Stepwise mutation of an antibody Fv against an MmpS family membrane protein

The target is an MmpS family membrane protein from Micromonosporaceae.

Target sequence: MKRVMATVLIGATVLLSGACGSGDGGKHGEITYEVSGESGATADVTRVLPPEEGGNSSVTFAAQKLPLSQNARISKGTFEVRATASKGAATCRIVVDGKEADKRTGAPGKEVTCKATVAES

Starting Fv, with VH and VL each numbered sequentially: VH: QVQLVQSGGEVKKPGASVKVSCKASGYTSTKFAISWVRQAPGQGLEWMGWINPSSGKTNYEQKFQGRVTMTTDTSTGTAYMELRSLTSDDTAVYYCARSLAYGTGSDYPSALAVWGQGTTVTVSS VL: DIQLTQSPDSLAVSLGERATINCKSSQSDKYLYFGWYLIAWYQQKPGQPPKLLIYWANQQASGVPDRFSGSGSGTDFTLTISSLQAEDVAVYYCQQGYRKHLTFGGGTKVDIK

Folding the sequences together gives this model.
Amino acid sequence: MKRVMATVLIGATVLLSGACGSGDGGKHGEITYEVSGESGATADVTRVLPPEEGGNSSVTFAAQKLPLSQNARISKGTFEVRATASKGAATCRIVVDGKEADKRTGAPGKEVTCKATVAES
Amino acid sequence: QVQLVQSGGEVKKPGASVKVSCKASGYTSTKFAISWVRQAPGQGLEWMGWINPSSGKTNYEQKFQGRVTMTTDTSTGTAYMELRSLTSDDTAVYYCARSLAYGTGSDYPSALAVWGQGTTVTVSS
Amino acid sequence: DIQLTQSPDSLAVSLGERATINCKSSQSDKYLYFGWYLIAWYQQKPGQPPKLLIYWANQQASGVPDRFSGSGSGTDFTLTISSLQAEDVAVYYCQQGYRKHLTFGGGTKVDIK
């Protein structure tokens, strides 16, 4: 009468192994940025890298499906994400090395900007 | 809704040239880099090059250097690909495709989010 | 330059079962500042242009069903169809950018068993 159970386990508990993917070797300057909005909205999302990483590196991704979660990595400087939702308000969020660095919600139809600074290691 | 509409199919003789057009709907669509990709009958996708209308820069796959010219007319939202010195190996469907992104950093490759319907070019003697 | 090897060349999968397509690159993506990996996946049905499914290795494009997912890192990438549907019969291509050039894999034909 035993052994039954160990287990169970739901694949969902896989724990988001992605959450654990930031092992020791890659933890400096790892950015996750997120954009969310109301159901069915899309957003134009602009990613701005700091001058120290390539100056004037502004790239806009049009009509991105929300919610959006993307990764980036910089060695130092200020990272920006800007978003304008197709309807309603957009919320941006930046996580640096596993810790939230910025989160903002814009007015409906207006661009929202989140920023995070990564110190030199 | 952005669409890319290409010029109609063409039949060419070896040695001729072909110029395919690709018109984007909406005037803001002239911001995005355009790639040209071809597919011979029964074969896979072959990238030929891209043009960035914001910078005017082109990058051509080595196989096509010297035979291809890619241009844009931003006033009409139209991209063009001209392939010269055609041989039967150039028989293919030619697609234009728009990148996901634009801006100063879009000189780097990105995914191709919007595709034209394709233009069949047949080269036969 | 970059070579992308897809495997298998074709596969047959029963409806509702999982299909897995692999793509191996001869080089890691070296362009850090536009994302970690520039791998994209496309679906192409006969007589149609390719359709973008996945970009940046694991991001679904707009309008793509949740059963399509991408994963992988370094040189090894995977497209997974978690529960194959009849409309998923197609050829699938991976694509990577490197040094401002794009490269497509050779394609994988997916059929229903």

The structures and outcomes that follow are computed predictions, and none has been tested by experiment.

The first step combines VH F32H and Y102V, and is predicted to weaken binding. In the starting design, VH Phe32 rests against target Ala62. VH Tyr102, in CDR-H3, lies against target Thr60, and their backbones share a hydrogen bond. The variant cannot be placed reliably on the target. Histidine is more polar than phenylalanine and valine much smaller than tyrosine, so either could cost packing. The starting design remains the incumbent.

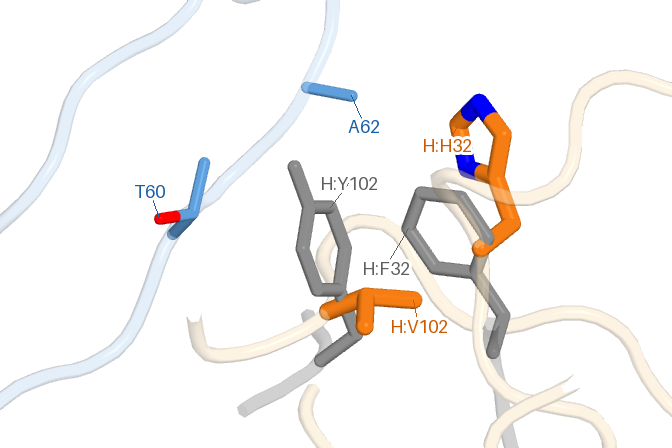
VH Y102V and F32H near target Thr60 and Ala62, with old side chains in gray, new ones in orange and target residues in blue. These views use one predicted model apiece and draw its polar contacts as dashes; the text goes by what most predictions agree on, which may be fewer bonds.

The second step, VH S106T with VL Q59N, ranks far higher. In CDR-H3, Ser106 only grazes target Val59, and its replacement makes no consistent contact. In the VL framework, the shorter amide of Asn59 bonds to the backbone of target Asn71, whereas Gln59 engaged target Gln70. The Fv repositions: VL Tyr55 leaves target Gln64 for Phe61 and Gln70, VL Trp56 trades packing against Gln70 for Arg47, and VH Phe32 leaves Ala62. The gain may come from this overall fit, and neither mutation can be credited alone. Both enter the incumbent.

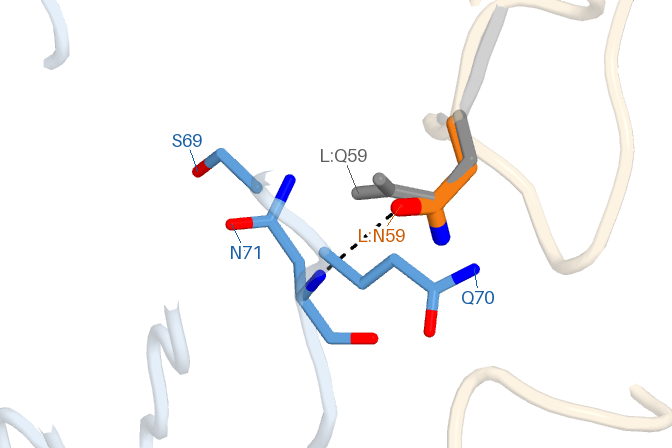
VL Q59N near target Ser69, Gln70 and Asn71, with the old binder superimposed on the new pose.

Next, VH Y102R with VL Y33Q is predicted to impair binding severely. VL Tyr33, in CDR-L1, only brushes target Arg73 and Ile74, while VH Tyr102 is firmly engaged with Thr60. With both rings replaced by flexible polar chains, no dependable binding mode emerges. The closer contact makes Tyr102 the likelier source of the loss, and both mutations are discarded.

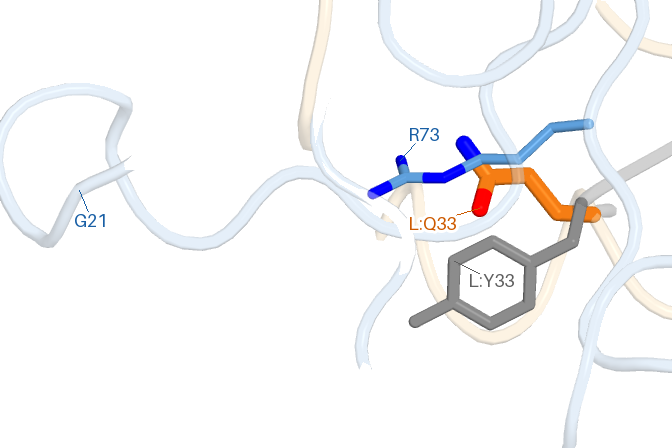
VL Y33Q with target Gly21 and Arg73.

The fourth step introduces VH T104S with VL Y33R and Y37D, and is predicted to strengthen binding. In CDR-H3, Ser104 keeps the backbone hydrogen bond that Thr104 made with target Ser58, a bond that needs no methyl group. Neither VL Arg33 nor framework Asp37 makes a lasting contact, and VL Trp56 leaves target Val59 as the Fv adjusts. These contacts do not explain the gain, but they show that VL Tyr33 is replaceable. All three mutations are carried forward.

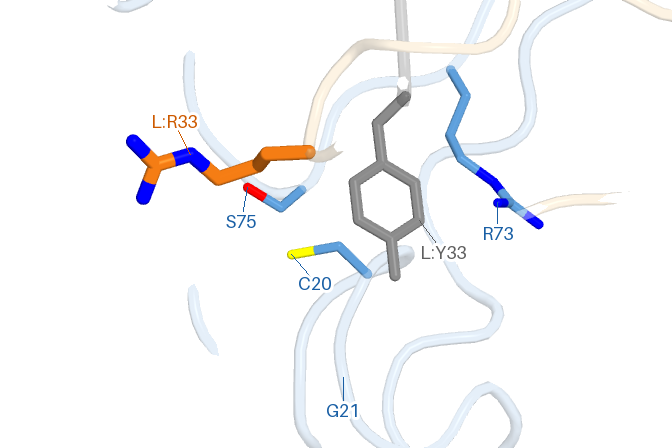
VL Y33R with target Cys20, Gly21, Arg73 and Ser75.

A variant carrying VH Y102N and T106S with VL Y98F ranks far lower. In the incumbent, the backbone of VH Thr106 now bonds to target Asn56, while VL Tyr98, in CDR-L3, has no regular partner. The variant has no well-defined placement. Asparagine offers Thr60 much less surface than tyrosine does, a plausible cause, although undoing the earlier mutation at VH 106 may also matter. The incumbent stands.

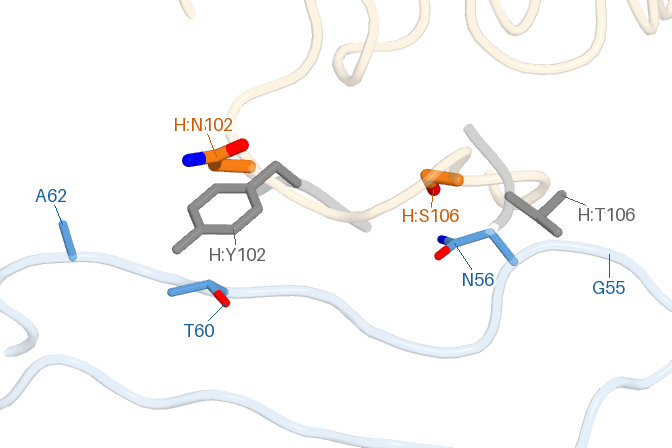
VH Y102N and T106S with target Gly55, Asn56, Thr60 and Ala62.

In the sixth step, VL D37E with Y55N is predicted to improve binding. Glu37 forms a salt bridge with target Arg47, probably because its extra methylene gives the reach that aspartate lacked. In CDR-L2, Asn55 gives up the tyrosine's contacts with target Phe61 and Gln70 and hydrogen-bonds to Gln64. As the Fv resettles, VL Trp56 gains packing against target Tyr33 and Val45, and VH Leu100 gains a backbone hydrogen bond with Ala62, while VL Asn59 lets go of Asn71. A smaller residue at VL 55 may let the neighboring tryptophan seat better, though the two mutations cannot be separated. This variant becomes the incumbent.

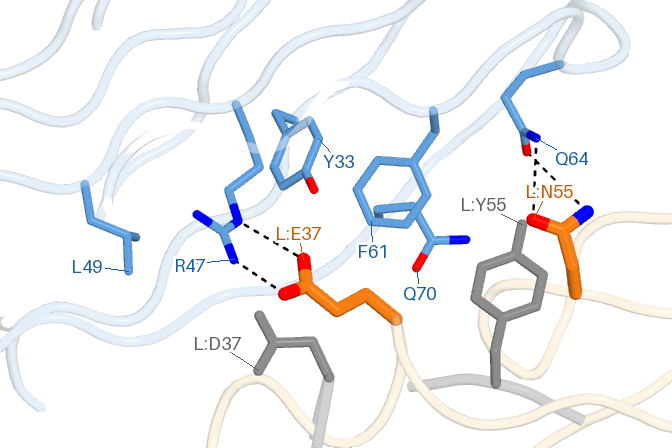
VL D37E and Y55N among target Tyr33, Arg47, Leu49, Phe61, Gln64 and Gln70.

With VH F32L and Y102K, the Fv is predicted to bind much more weakly. Phe32 is back against target Ala62 in the incumbent, and the smaller leucine does not hold that contact. Lys102 keeps the backbone bond to Thr60 but loses the packing, and the bond between VH Leu100 and Ala62 disappears as the Fv moves. The two rings may help hold CDR-H3 in register with the target. Neither mutation is kept.

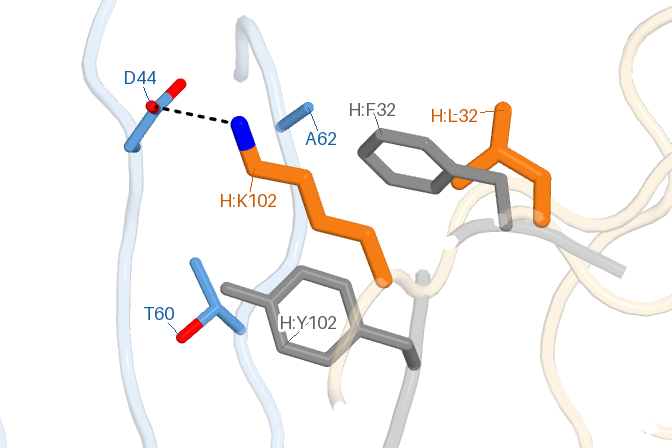
VH Y102K and F32L with target Asp44, Thr60 and Ala62.

The eighth step, VH S99D with Y102K, ranks lower than the incumbent. Position 99 of CDR-H3 has no stable partner before or after. Lys102 retains the Thr60 contacts, lies against Ala62 and forms a salt bridge with target Asp44, and VL Trp36 meets Arg47. However, the altered orientation separates VH Leu100 from target Phe61 and VL Trp56 from target Tyr33. An exposed salt bridge pays a price in desolvation and may not make up for lost hydrophobic packing. The incumbent is retained.

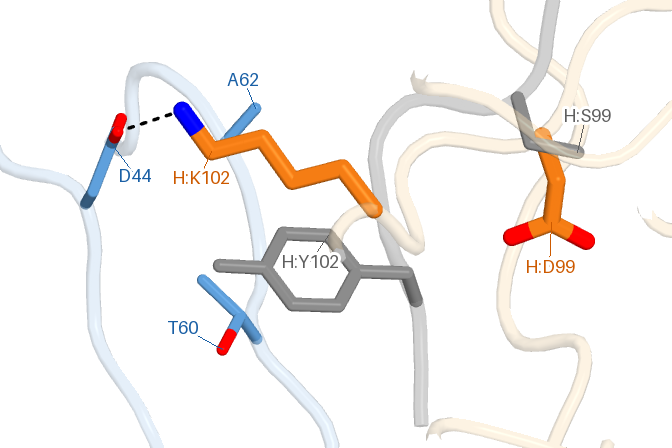
VH Y102K and S99D with target Asp44, Thr60 and Ala62.

Combining VH Y102K with VL Y31R and F34Y is predicted to weaken binding sharply. Lys102 keeps both kinds of contact with Thr60. In CDR-L1, Arg31 loses the faint touch of Tyr31 on target Glu53 and gains no salt bridge. Phe34 lay against target Leu49, whereas Tyr34 meets Pro50 and Glu53 in a displaced complex. The added hydroxyl may suit the leucine surface poorly, but the contacts do not fully explain so large a drop. The variant is set aside.

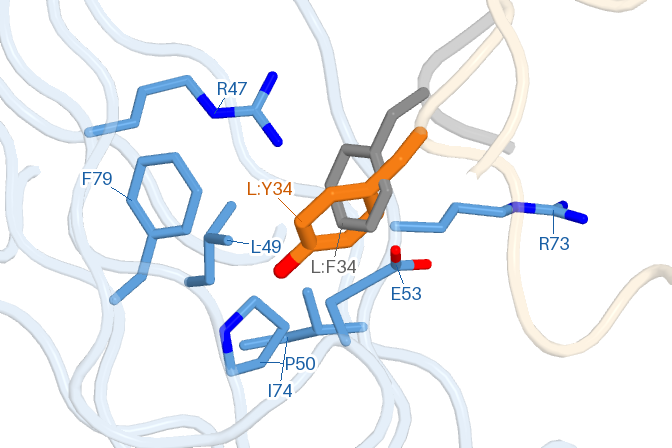
VL F34Y with surrounding target residues, including Arg47, Leu49, Pro50 and Glu53.

The tenth step, VH F32L and Y102K with VL N55Y, also ranks far lower and is not adopted. It alters the residues facing target Ala62, Thr60 and Gln64. The same VH pair still gave a defined complex in the seventh step, but with tyrosine restored at VL 55 it does not. This suggests that Asn55 helps steady the interface in this background.

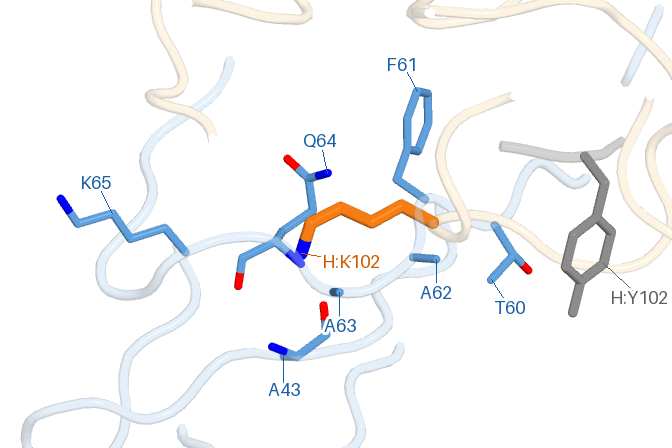
VH Y102K near target Thr60, Phe61 and Ala62, with the variant superimposed on the earlier design's pose.

VH Y102A and D107R with VL E37R are predicted to impair binding greatly, and the incumbent is unchanged. Alanine removes the ring from Thr60, while VH Asp107, in CDR-H3, had no firm contact to lose. Arginine at VL 37 puts a positive charge where glutamate paired with target Arg47, so repulsion is likely. The variant's position on the target is too uncertain to confirm either explanation.

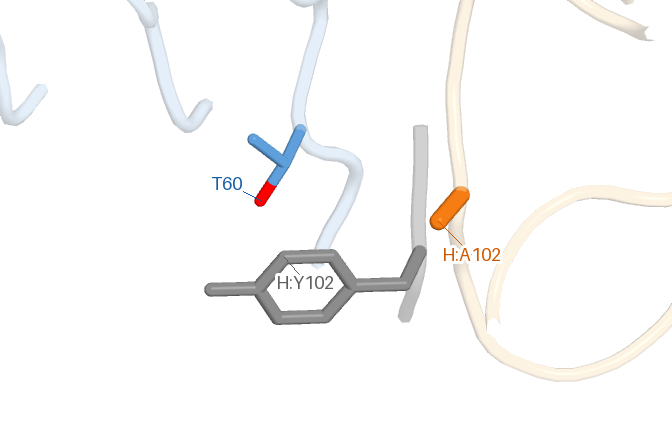
VH Y102A with target Thr60.

In the twelfth step, VL D29L with L32K ranks far lower and is dropped. Neither original CDR-L1 residue holds the target. Leu29 stays unengaged, and Lys32 only skims target Glu52 and Glu53. Yet the Fv moves, separating VH Tyr108 from target Val59, VL Asn55 from Gln64, and VL Trp56 from target Tyr33. Residues without contacts can still matter, perhaps by setting the shape or charge of their loop.

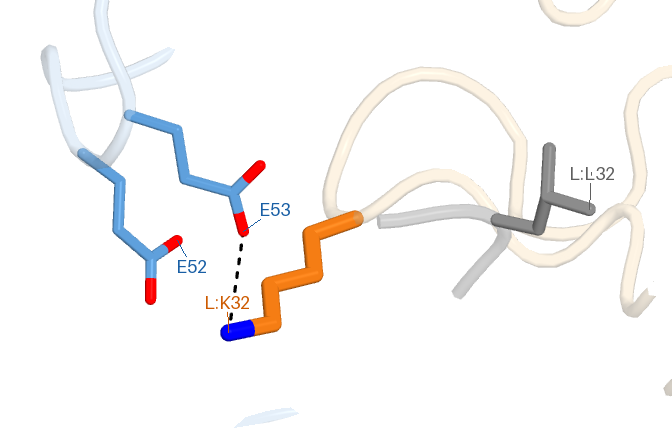
VL L32K near target Glu52 and Glu53, with the old binder superimposed on the new pose.

With VH Y102K and VL N55Y, the Fv is predicted to bind far more weakly. Replacing the residues that engage target Thr60 and Gln64 again leaves no credible complex. This is the tenth step without VH F32L, so keeping Phe32 does not rescue the pair. The incumbent stays.

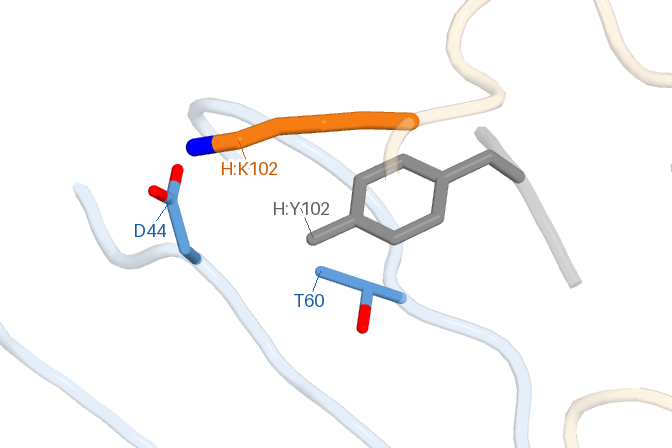
VH Y102K near target Asp44 and Thr60, with the variant superimposed on the earlier design's pose.

The fourteenth step, VL Y31M with N58F, is predicted to weaken binding. Met31 loses the marginal contact with target Glu53. Framework Asn58 hydrogen-bonds to target Gln70, which a phenyl ring cannot do, and Phe58 merely brushes Ser69 as the Fv reorients. The lost polar contact is a plausible cause, and neither mutation is carried forward.

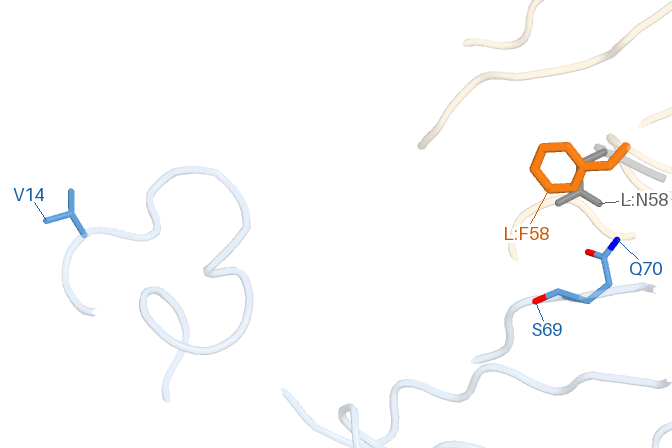
VL N58F with target Val14, Ser69 and Gln70.

The best design is therefore the one from the sixth step. It differs from the start by VH T104S and S106T and VL Y33R, Y37E, Y55N and Q59N. It ranks far higher than the starting Fv, although its predicted interface is only moderately certain.

Final sequence: VH: QVQLVQSGGEVKKPGASVKVSCKASGYTSTKFAISWVRQAPGQGLEWMGWINPSSGKTNYEQKFQGRVTMTTDTSTGTAYMELRSLTSDDTAVYYCARSLAYGSGTDYPSALAVWGQGTTVTVSS VL: DIQLTQSPDSLAVSLGERATINCKSSQSDKYLRFGWELIAWYQQKPGQPPKLLINWANNQASGVPDRFSGSGSGTDFTLTISSLQAEDVAVYYCQQGYRKHLTFGGGTKVDIK

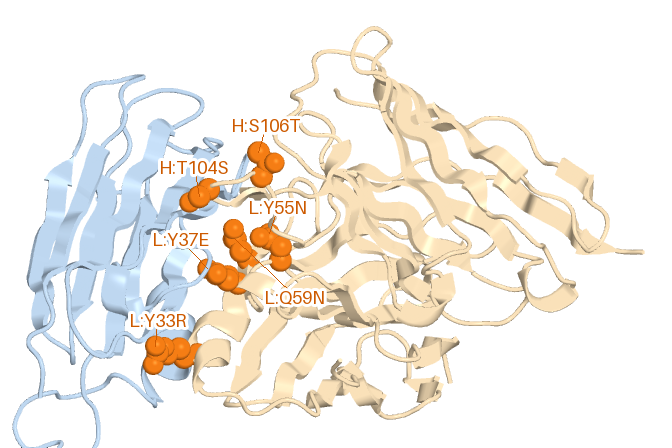
The whole final complex, with the target in pale blue, the binder in pale orange and side chains that differ from the start as orange spheres.

The predictions favor a binder whose CDR-H3 runs along target Ser58 to Ala62, with backbone hydrogen bonds from VH Leu100, Tyr102 and Ser104. Nonpolar and aromatic side chains cover this stretch: VH Leu100 and Ala101 at Phe61, Tyr102 at Thr60, Phe32 at Ala62, and Tyr108 at Asn56 and Val59. VL supplies the large ring of Trp56 for the surface formed by target Tyr33, Val45, Phe61 and Leu68, and Phe34 for Leu49. Around these, the predictions favor small amides at VL 55 and 58 for target Gln64 and Gln70, glutamate at VL 37 for Arg47, and VL Gln60 and Asp66 for Lys65.

They disfavor replacing VH Tyr102: every variant that does so ranks lower, although each carries other mutations too. With the same caveat, they argue against a positive charge facing target Arg47, bulky rings at VL 55 or 58 in the final design, and trading established packing for a chance at the target's outlying acidic residues.